# Mutating a minibinder against a DUF1828 domain

The target is a DUF1828 domain-containing protein from an unclassified member of the Spirulinaceae, and its sequence may cover just one domain. The binding site spans several β-strands, neighbouring loops and a short helical stretch.

Target sequence: MKRAELEALGRSLRRINPSLLRKPADVSTRIWYQGGEPYFDVFVDLKAGEIDWFQVTLRGRFLCWRRDGTGWQTGTTNELQTEVQVLYPASKTVTLDDTLDGQFVHCVQSLLATRADDPLLGRLAAFCTQAYLQVS

Starting binder, 85 residues: GNQVYLLYPGMAIRKIMVHTLDKALAENPGIDEEKLEKKLLAIADKHYAEHDKLIAEYRKNPSKATLKKIEKLLAKIEKEFIKAV

Folding the sequences together gives this model.
Amino acid sequence: MKRAELEALGRSLRRINPSLLRKPADVSTRIWYQGGEPYFDVFVDLKAGEIDWFQVTLRGRFLCWRRDGTGWQTGTTNELQTEVQVLYPASKTVTLDDTLDGQFVHCVQSLLATRADDPLLGRLAAFCTQAYLQVS
Amino acid sequence: GNQVYLLYPGMAIRKIMVHTLDKALAENPGIDEEKLEKKLLAIADKHYAEHDKLIAEYRKNPSKATLKKIEKLLAKIEKEFIKAV
Repeated sequence: MKRAELEALGRSLRRINPSLLRKPADVSTRIWYQGGEPYFDVFVDLKAGEIDWFQVTLRGRFLCWRRDGTGWQTGTTNELQTEVQVLYPASKTVTLDDTLDGQFVHCVQSLLATRADDPLLGRLAAFCTQAYLQVS
Repeated sequence: GNQVYLLYPGMAIRKIMVHTLDKALAENPGIDEEKLEKKLLAIADKHYAEHDKLIAEYRKNPSKATLKKIEKLLAKIEKEFIKAV
């Protein structure tokens, strides 16, 4: 993916008003960034200031980390494969990769790094570098 | 092998709601945003018990039949959101 495209994707991320989220009771903060193209979303849950859950979807690809010992996962969503016409399909599944997709991890890390002006997005970019330990 | 998971834990209804809200505000700049948000949140709240039950059912026993029920519920909720605009 070209640098200009990564920068355009990063610039498109906007934080959704917290009042519009459904937050689990045991999470101190839930944050949702909506991207400027369909099915581009970033979610993060913080628990006592620590990342508890982090998820990115982009163009049918999926990246996730969970603190519950699962670690990093990548996969493919079904959001680009619609057999039934719906106005906004929000019921999505993901099929996980057998091995972590290092190319997609790098893509996500690079696009988030263009937004170091947002402290949380910059933190998430740095956090993504931990996934490289699973790729090797 | 590969596992199938549902995306957006607890957020599927909220993604539909935000999409509906964004479209309504873009098409009708005079809409009272706070009033509309409150109305849509009230609609969403009516459906969480059924939605969460179907999600739990799917996680326990993934099937096309259960996924189809979830999709039909979300389509119904989307129609309720659109009607409320």

All structures and binding outcomes here are computed predictions, not measurements. Each mutant is compared with the parent sequence, the best design so far. Residues belong to the binder unless marked as the target's.

## Mutant 1: Q3G/A12G

Q3 pairs its backbone with target L96, and A12 rests on target A90. Is predicted binding tighter, looser or the same?

Result: About the same. Both glycines only graze the target, and K15 loses its hydrogen bond to target Y88, so these contacts seem dispensable.

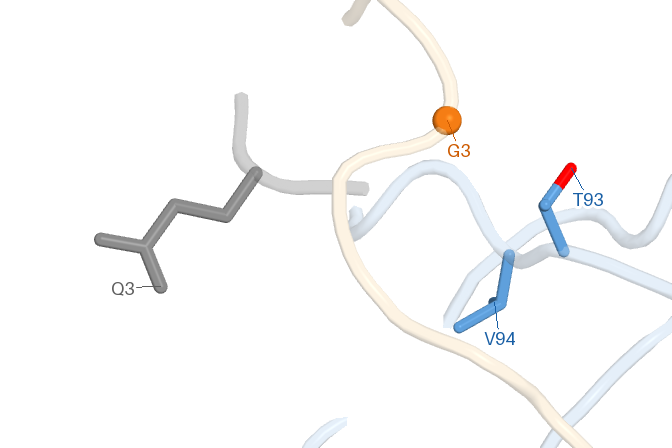
Q3G by target T93 and V94, with the old binder overlaid on the new pose: old side chain gray, new orange, target residues blue. In every panel, a dashed line is a polar contact in that particular model; the text goes by what most predictions agree on, which may be fewer bonds.

## Mutant 2: N2Y/L74T

N2 brushes target L96 and D98, while L74 leans on target S91. Claim: this mutant is predicted to bind better than the parent sequence. Agree or disagree?

Result: Disagree; it is about equal. Y2 lies against target T95 and T74 recedes from target S91, suggesting tolerant positions.

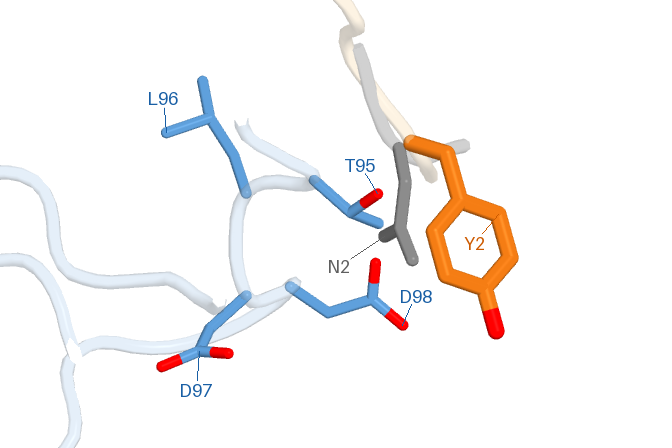
N2Y with target T95, L96, D97 and D98.

## Mutant 3: L21K/L74I

L21 skims target L20, and L74 contacts target S91. Will the target be bound less tightly in the prediction?

Result: No, about equally tightly. Both new residues keep similar contacts. K15 gains a salt bridge to target E79, without evident benefit.

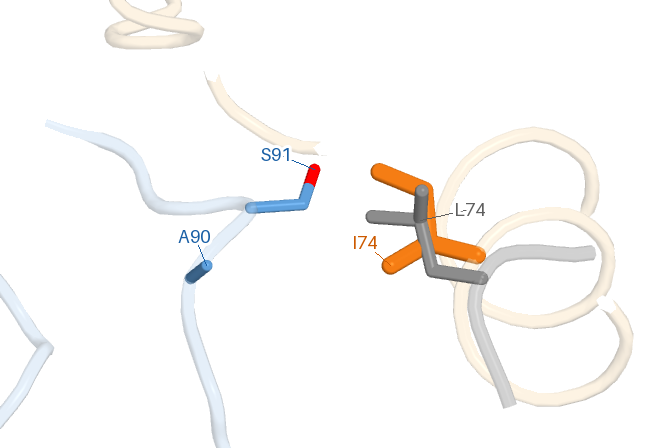
L74I with target A90 and S91.

## Mutant 4: L7Y/M11V

L7 nestles among target T57, F62, T77, K92 and V94. M11 reaches target L21, R22, R30, W32 and F43. What is the verdict on predicted binding?

Result: Looser. Y7 lies on target S91 instead, and V11 retains only target F43. The pose shifts, with V4 replacing Y5 as backbone partner of target V94. Tyrosine may be too bulky, valine too short, or both.

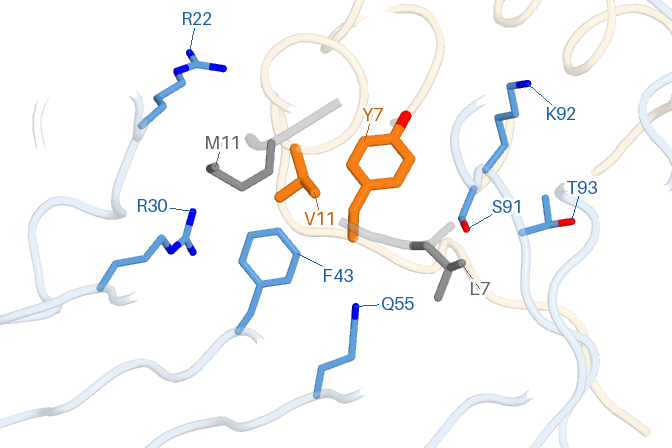
L7Y/M11V with target R22, R30, F43, Q55, S91, K92 and T93.

## Mutant 5: L74M/I82L

L74 sits against target S91, and I82 grazes target L87. Claim: the modelled binding improves. Agree or disagree?

Result: Disagree; it is about equal. M74 brushes target A90 and S91, and L82 makes no lasting contact. Both positions appear peripheral.

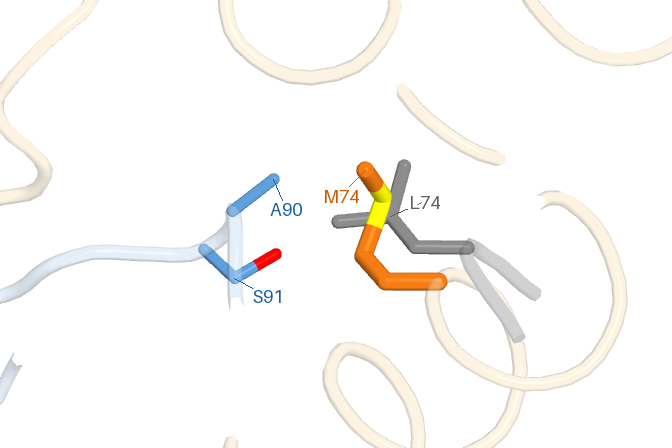
L74M with target A90 and S91.

## Mutant 6: L7M/E37R

L7 occupies the pocket by target F62 and V94, and E37 touches target L20. Is the target expected to be bound less tightly?

Result: Yes, less tightly. R37 still touches target L20. M7 keeps the backbone bond to target K92 but leaves the pocket for target S91, as tyrosine did. Branched leucine probably fits best, though E37R may contribute.

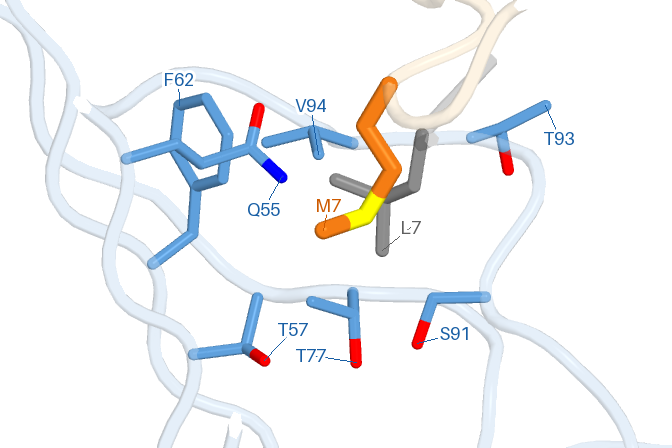
L7M with target Q55, T57, F62, T77, S91, T93 and V94.

## Mutant 7: V18N/L21H

V18 sits among target I16, L20 and W32, and L21 skims target L20. Is computed binding tighter, looser or the same?

Result: Looser. N18 hydrogen-bonds to target Q34, but both new residues lose target L20, and Y5 no longer pairs with target V94. Since position 21 tolerated lysine, a polar amide in V18's hydrophobic patch is the likelier cause.

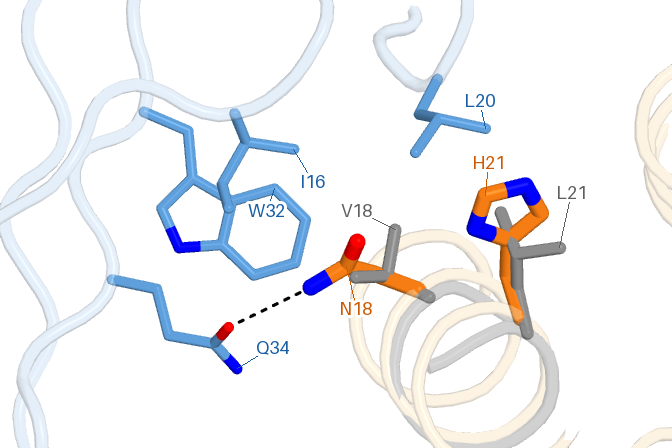
V18N/L21H with target I16, L20, W32 and Q34.

## Mutant 8: K15I/E78I

K15 forms a salt bridge with target D41 and touches target W32 and Y88. E78 contacts target L87 and hydrogen-bonds to target Y88's backbone. Claim: this is a better predicted binder. Agree or disagree?

Result: Disagree; it is about equal. I15 meets target W32, F43 and A90, while I78 keeps target L87. Nonpolar contact may offset the lost polar bonds.

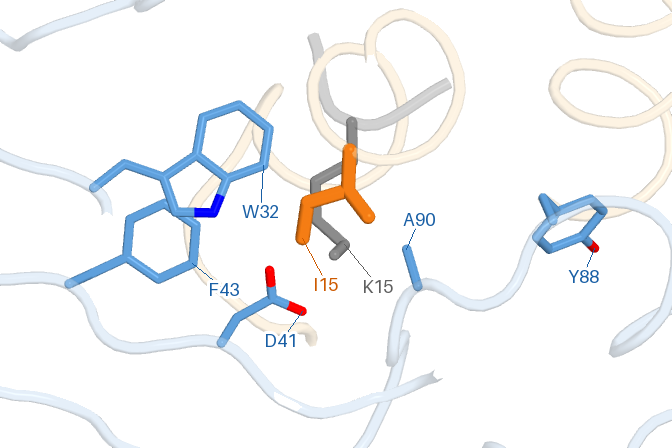
K15I with target W32, D41, F43, Y88 and A90.

## Mutant 9: Q3V/E37Y

Q3 pairs with target L96, and E37 rests on target L20. Does predicted binding weaken?

Result: Yes, it weakens. V3 preserves the pairing and Y37 adds a hydrogen bond to target S19's backbone, but L7 and Y8 stop nestling against target K92. Both mutants replacing E37 fare worse, hinting that glutamate matters, although neither isolates it.

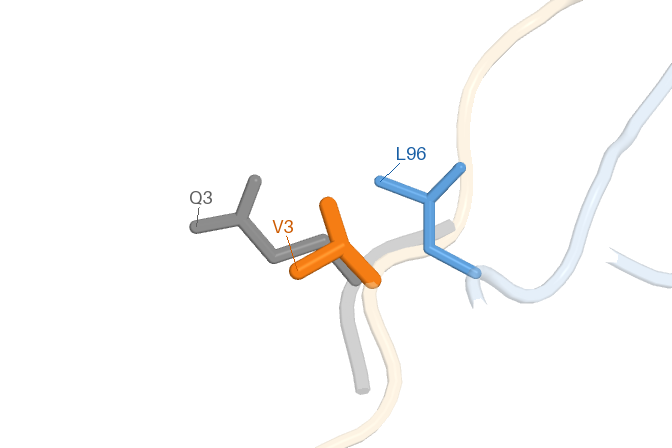
Q3V with target L96.

## Mutant 10: M11L/L41F

M11 stretches from target L21 and R22 to target R30, W32 and F43. L41 grazes target S19. Tighter, looser or the same in the prediction?

Result: Looser. F41 reaches target L20, but L11 keeps only target R30 and F43, and R14 loses its bonds to the target backbone. As with valine, a branched residue seems to lack methionine's reach, though F41 could share the blame.

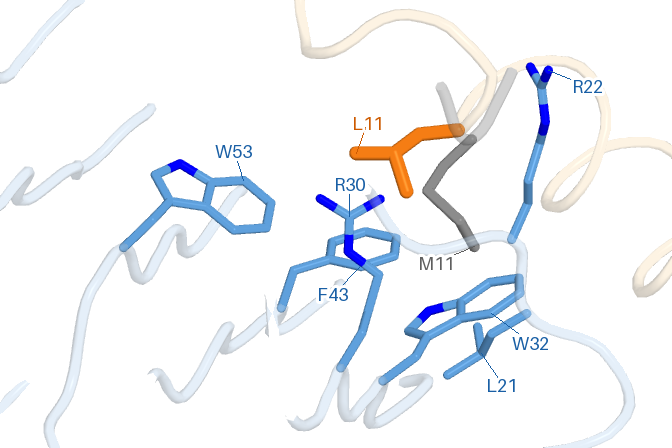
M11L with target L21, R22, R30, W32, F43 and W53.

## Mutant 11: G1S/Q3N

G1 brushes target D98, and Q3 pairs with target L96. Claim: predicted binding beats the parent sequence. Agree or disagree?

Result: Disagree; it is about equal. S1 makes no stable contact, and N3 hydrogen-bonds to target T95 instead. The N-terminal tip again looks adaptable.

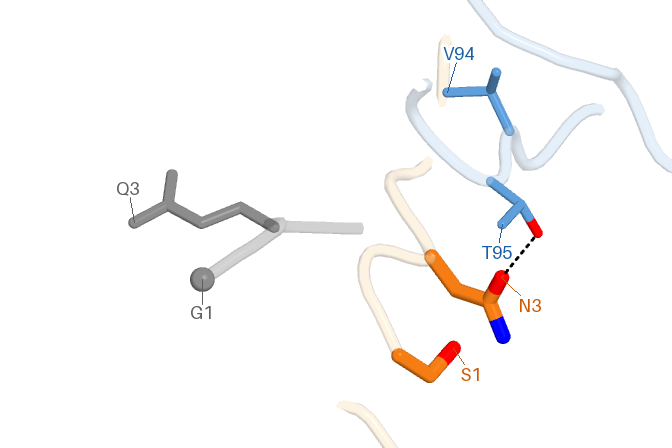
Q3N from G1S/Q3N by target V94 and T95, with the old binder overlaid on the new pose.

## Mutant 12: M17S/E71Q

M17 lies against target L20, and E71 skims target S91. Will modelled binding be less tight?

Result: Yes, far less tight. Q71 remains marginal, while S17 loses the target and M11 lets go of target L21 and R22. Removing hydrophobic cover from target L20 may loosen this whole side, though E71's lost charge could also matter.

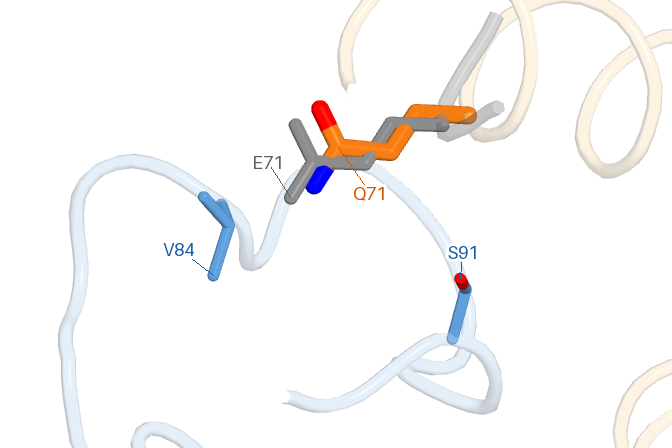
E71Q with target V84 and S91.

## Mutant 13: N2G/K15I

N2 grazes target L96 and D98. K15 bridges to target D41 and contacts target W32 and Y88. What is the predicted verdict?

Result: About the same. G2 stays marginal, and I15 settles against target W32, F43 and Y88. Aromatic neighbours again appear to compensate for the missing salt bridge.

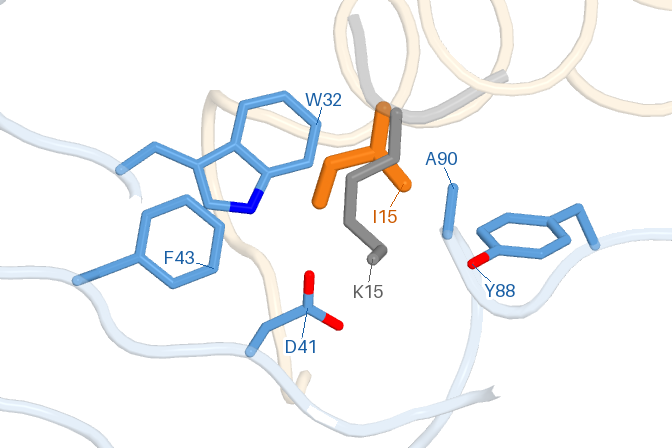
K15I with target W32, D41, F43, Y88 and A90.

## Mutant 14: D22Q/E78H

D22 forms a salt bridge with target R14, and E78 lies along target L87 and Y88. Claim: this mutant is predicted to bind better. Agree or disagree?

Result: Agree, it binds better in the prediction and becomes the parent sequence. Q22 hydrogen-bonds to target Q34. H78 bonds to target L87's backbone and rests on target Y88 and P89. Its ring may suit that loop, but either mutation could be responsible.

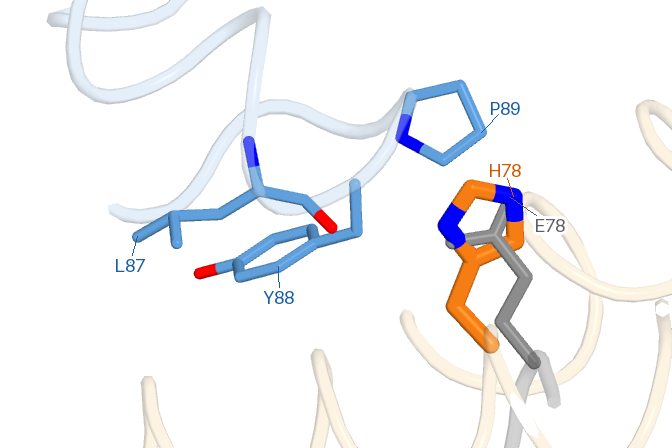
E78H with target L87, Y88 and P89.

## Mutant 15: Y5K/R14P

In the new parent sequence, Y5 pairs its backbone with target V94. R14 hydrogen-bonds to the backbone of target L20 and L21 and touches target R22. Is the target predicted to be bound less tightly?

Result: No, more tightly, and both mutations are carried forward. P14 only brushes the target. K5 keeps the pairing, lies along target F62, V94 and L96, and hydrogen-bonds to target Q73. Lysine's long stem and polar tip may outweigh repulsion from nearby target R66, but its share of the gain is not isolated.

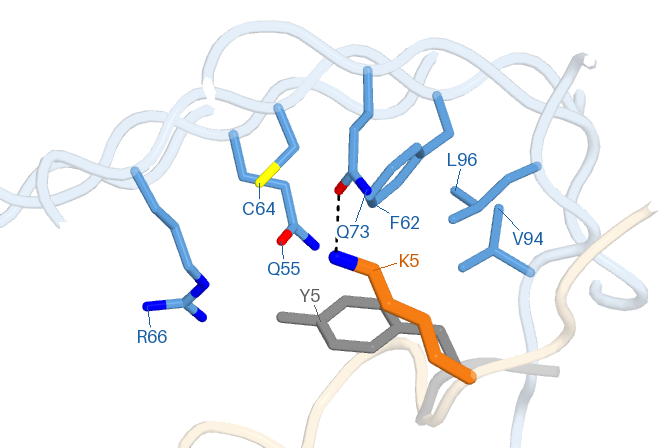
Y5K with target Q55, F62, C64, R66, Q73, V94 and L96.

## Mutant 16: P14R/V85A

P14 skims target L20, L21, R22 and W32, while V85 has no stable contact. Is predicted binding tighter, looser or the same?

Result: Looser. R14 regains its bonds to the target backbone, yet V4 loses target T95 and K5 loses target F62. With A85 also off the interface, proline probably helps in its own right, perhaps by shaping the first helix. More hydrogen bonds need not mean a better design.

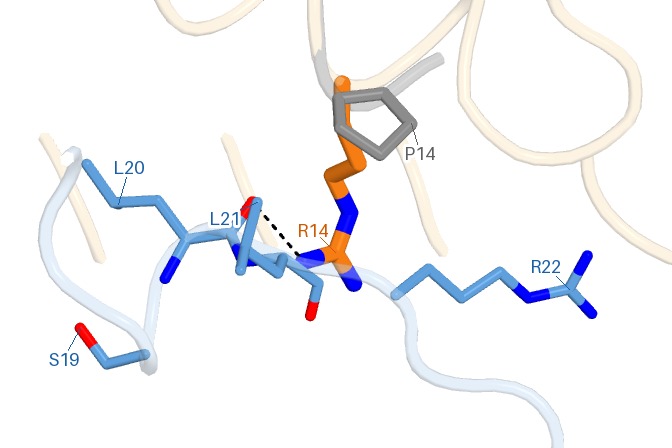
P14R with target S19, L20, L21 and R22.

## Mutant 17: V4F/P14L

V4 rests on target T93 and T95, and P14 lightly touches the region around target L21. Claim: computed binding improves. Agree or disagree?

Result: Disagree; it is far worse. F4 only grazes the target strand. L14 contacts target L21, but K5 loses target F62 and M11 loses target W32. The aromatic ring may fit poorly, and replacing proline may again be costly.

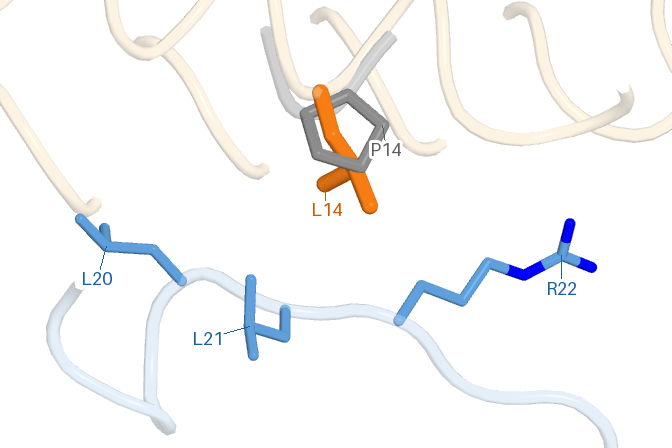
P14L with target L20, L21 and R22.

## What this target wants from a binder

The best design is mutant 15, carrying Y5K/R14P/D22Q/E78H. It is predicted to bind far better than the starting binder, with a confidently modelled interface.

Final sequence: GNQVKLLYPGMAIPKIMVHTLQKALAENPGIDEEKLEKKLLAIADKHYAEHDKLIAEYRKNPSKATLKKIEKLLAKIHKEFIKAV

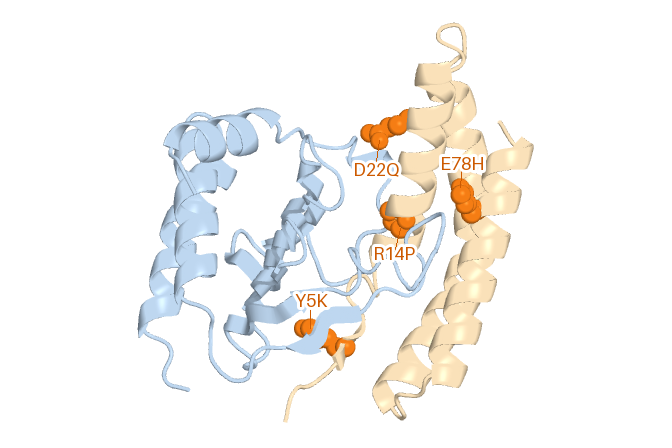
The final complex, with the target pale blue, the binder pale orange and changed side chains as orange spheres.

The predictions favor a short strand paired with the backbone around target V94, with compact valine at 4, lysine at 5 and leucine at 7, beside target F62. Y8 adds a hydrogen bond to target E79.

In the first helix, they favor flexible methionine at 11 against target W32 and F43, proline at 14, and hydrophobic M17 and V18 around target L20. Glutamine at 22 and histidine at 78 are favored as a pair. Position 15 accepts lysine or isoleucine, and the N-terminal tip and position 74 are forgiving.

Because the mutations come in pairs, the cautions are inferences. The predictions argue against aromatic bulk at 4 or 7, methionine at 7, branched residues at 11, small polar residues at 17 or 18, and replacing P14 or E37.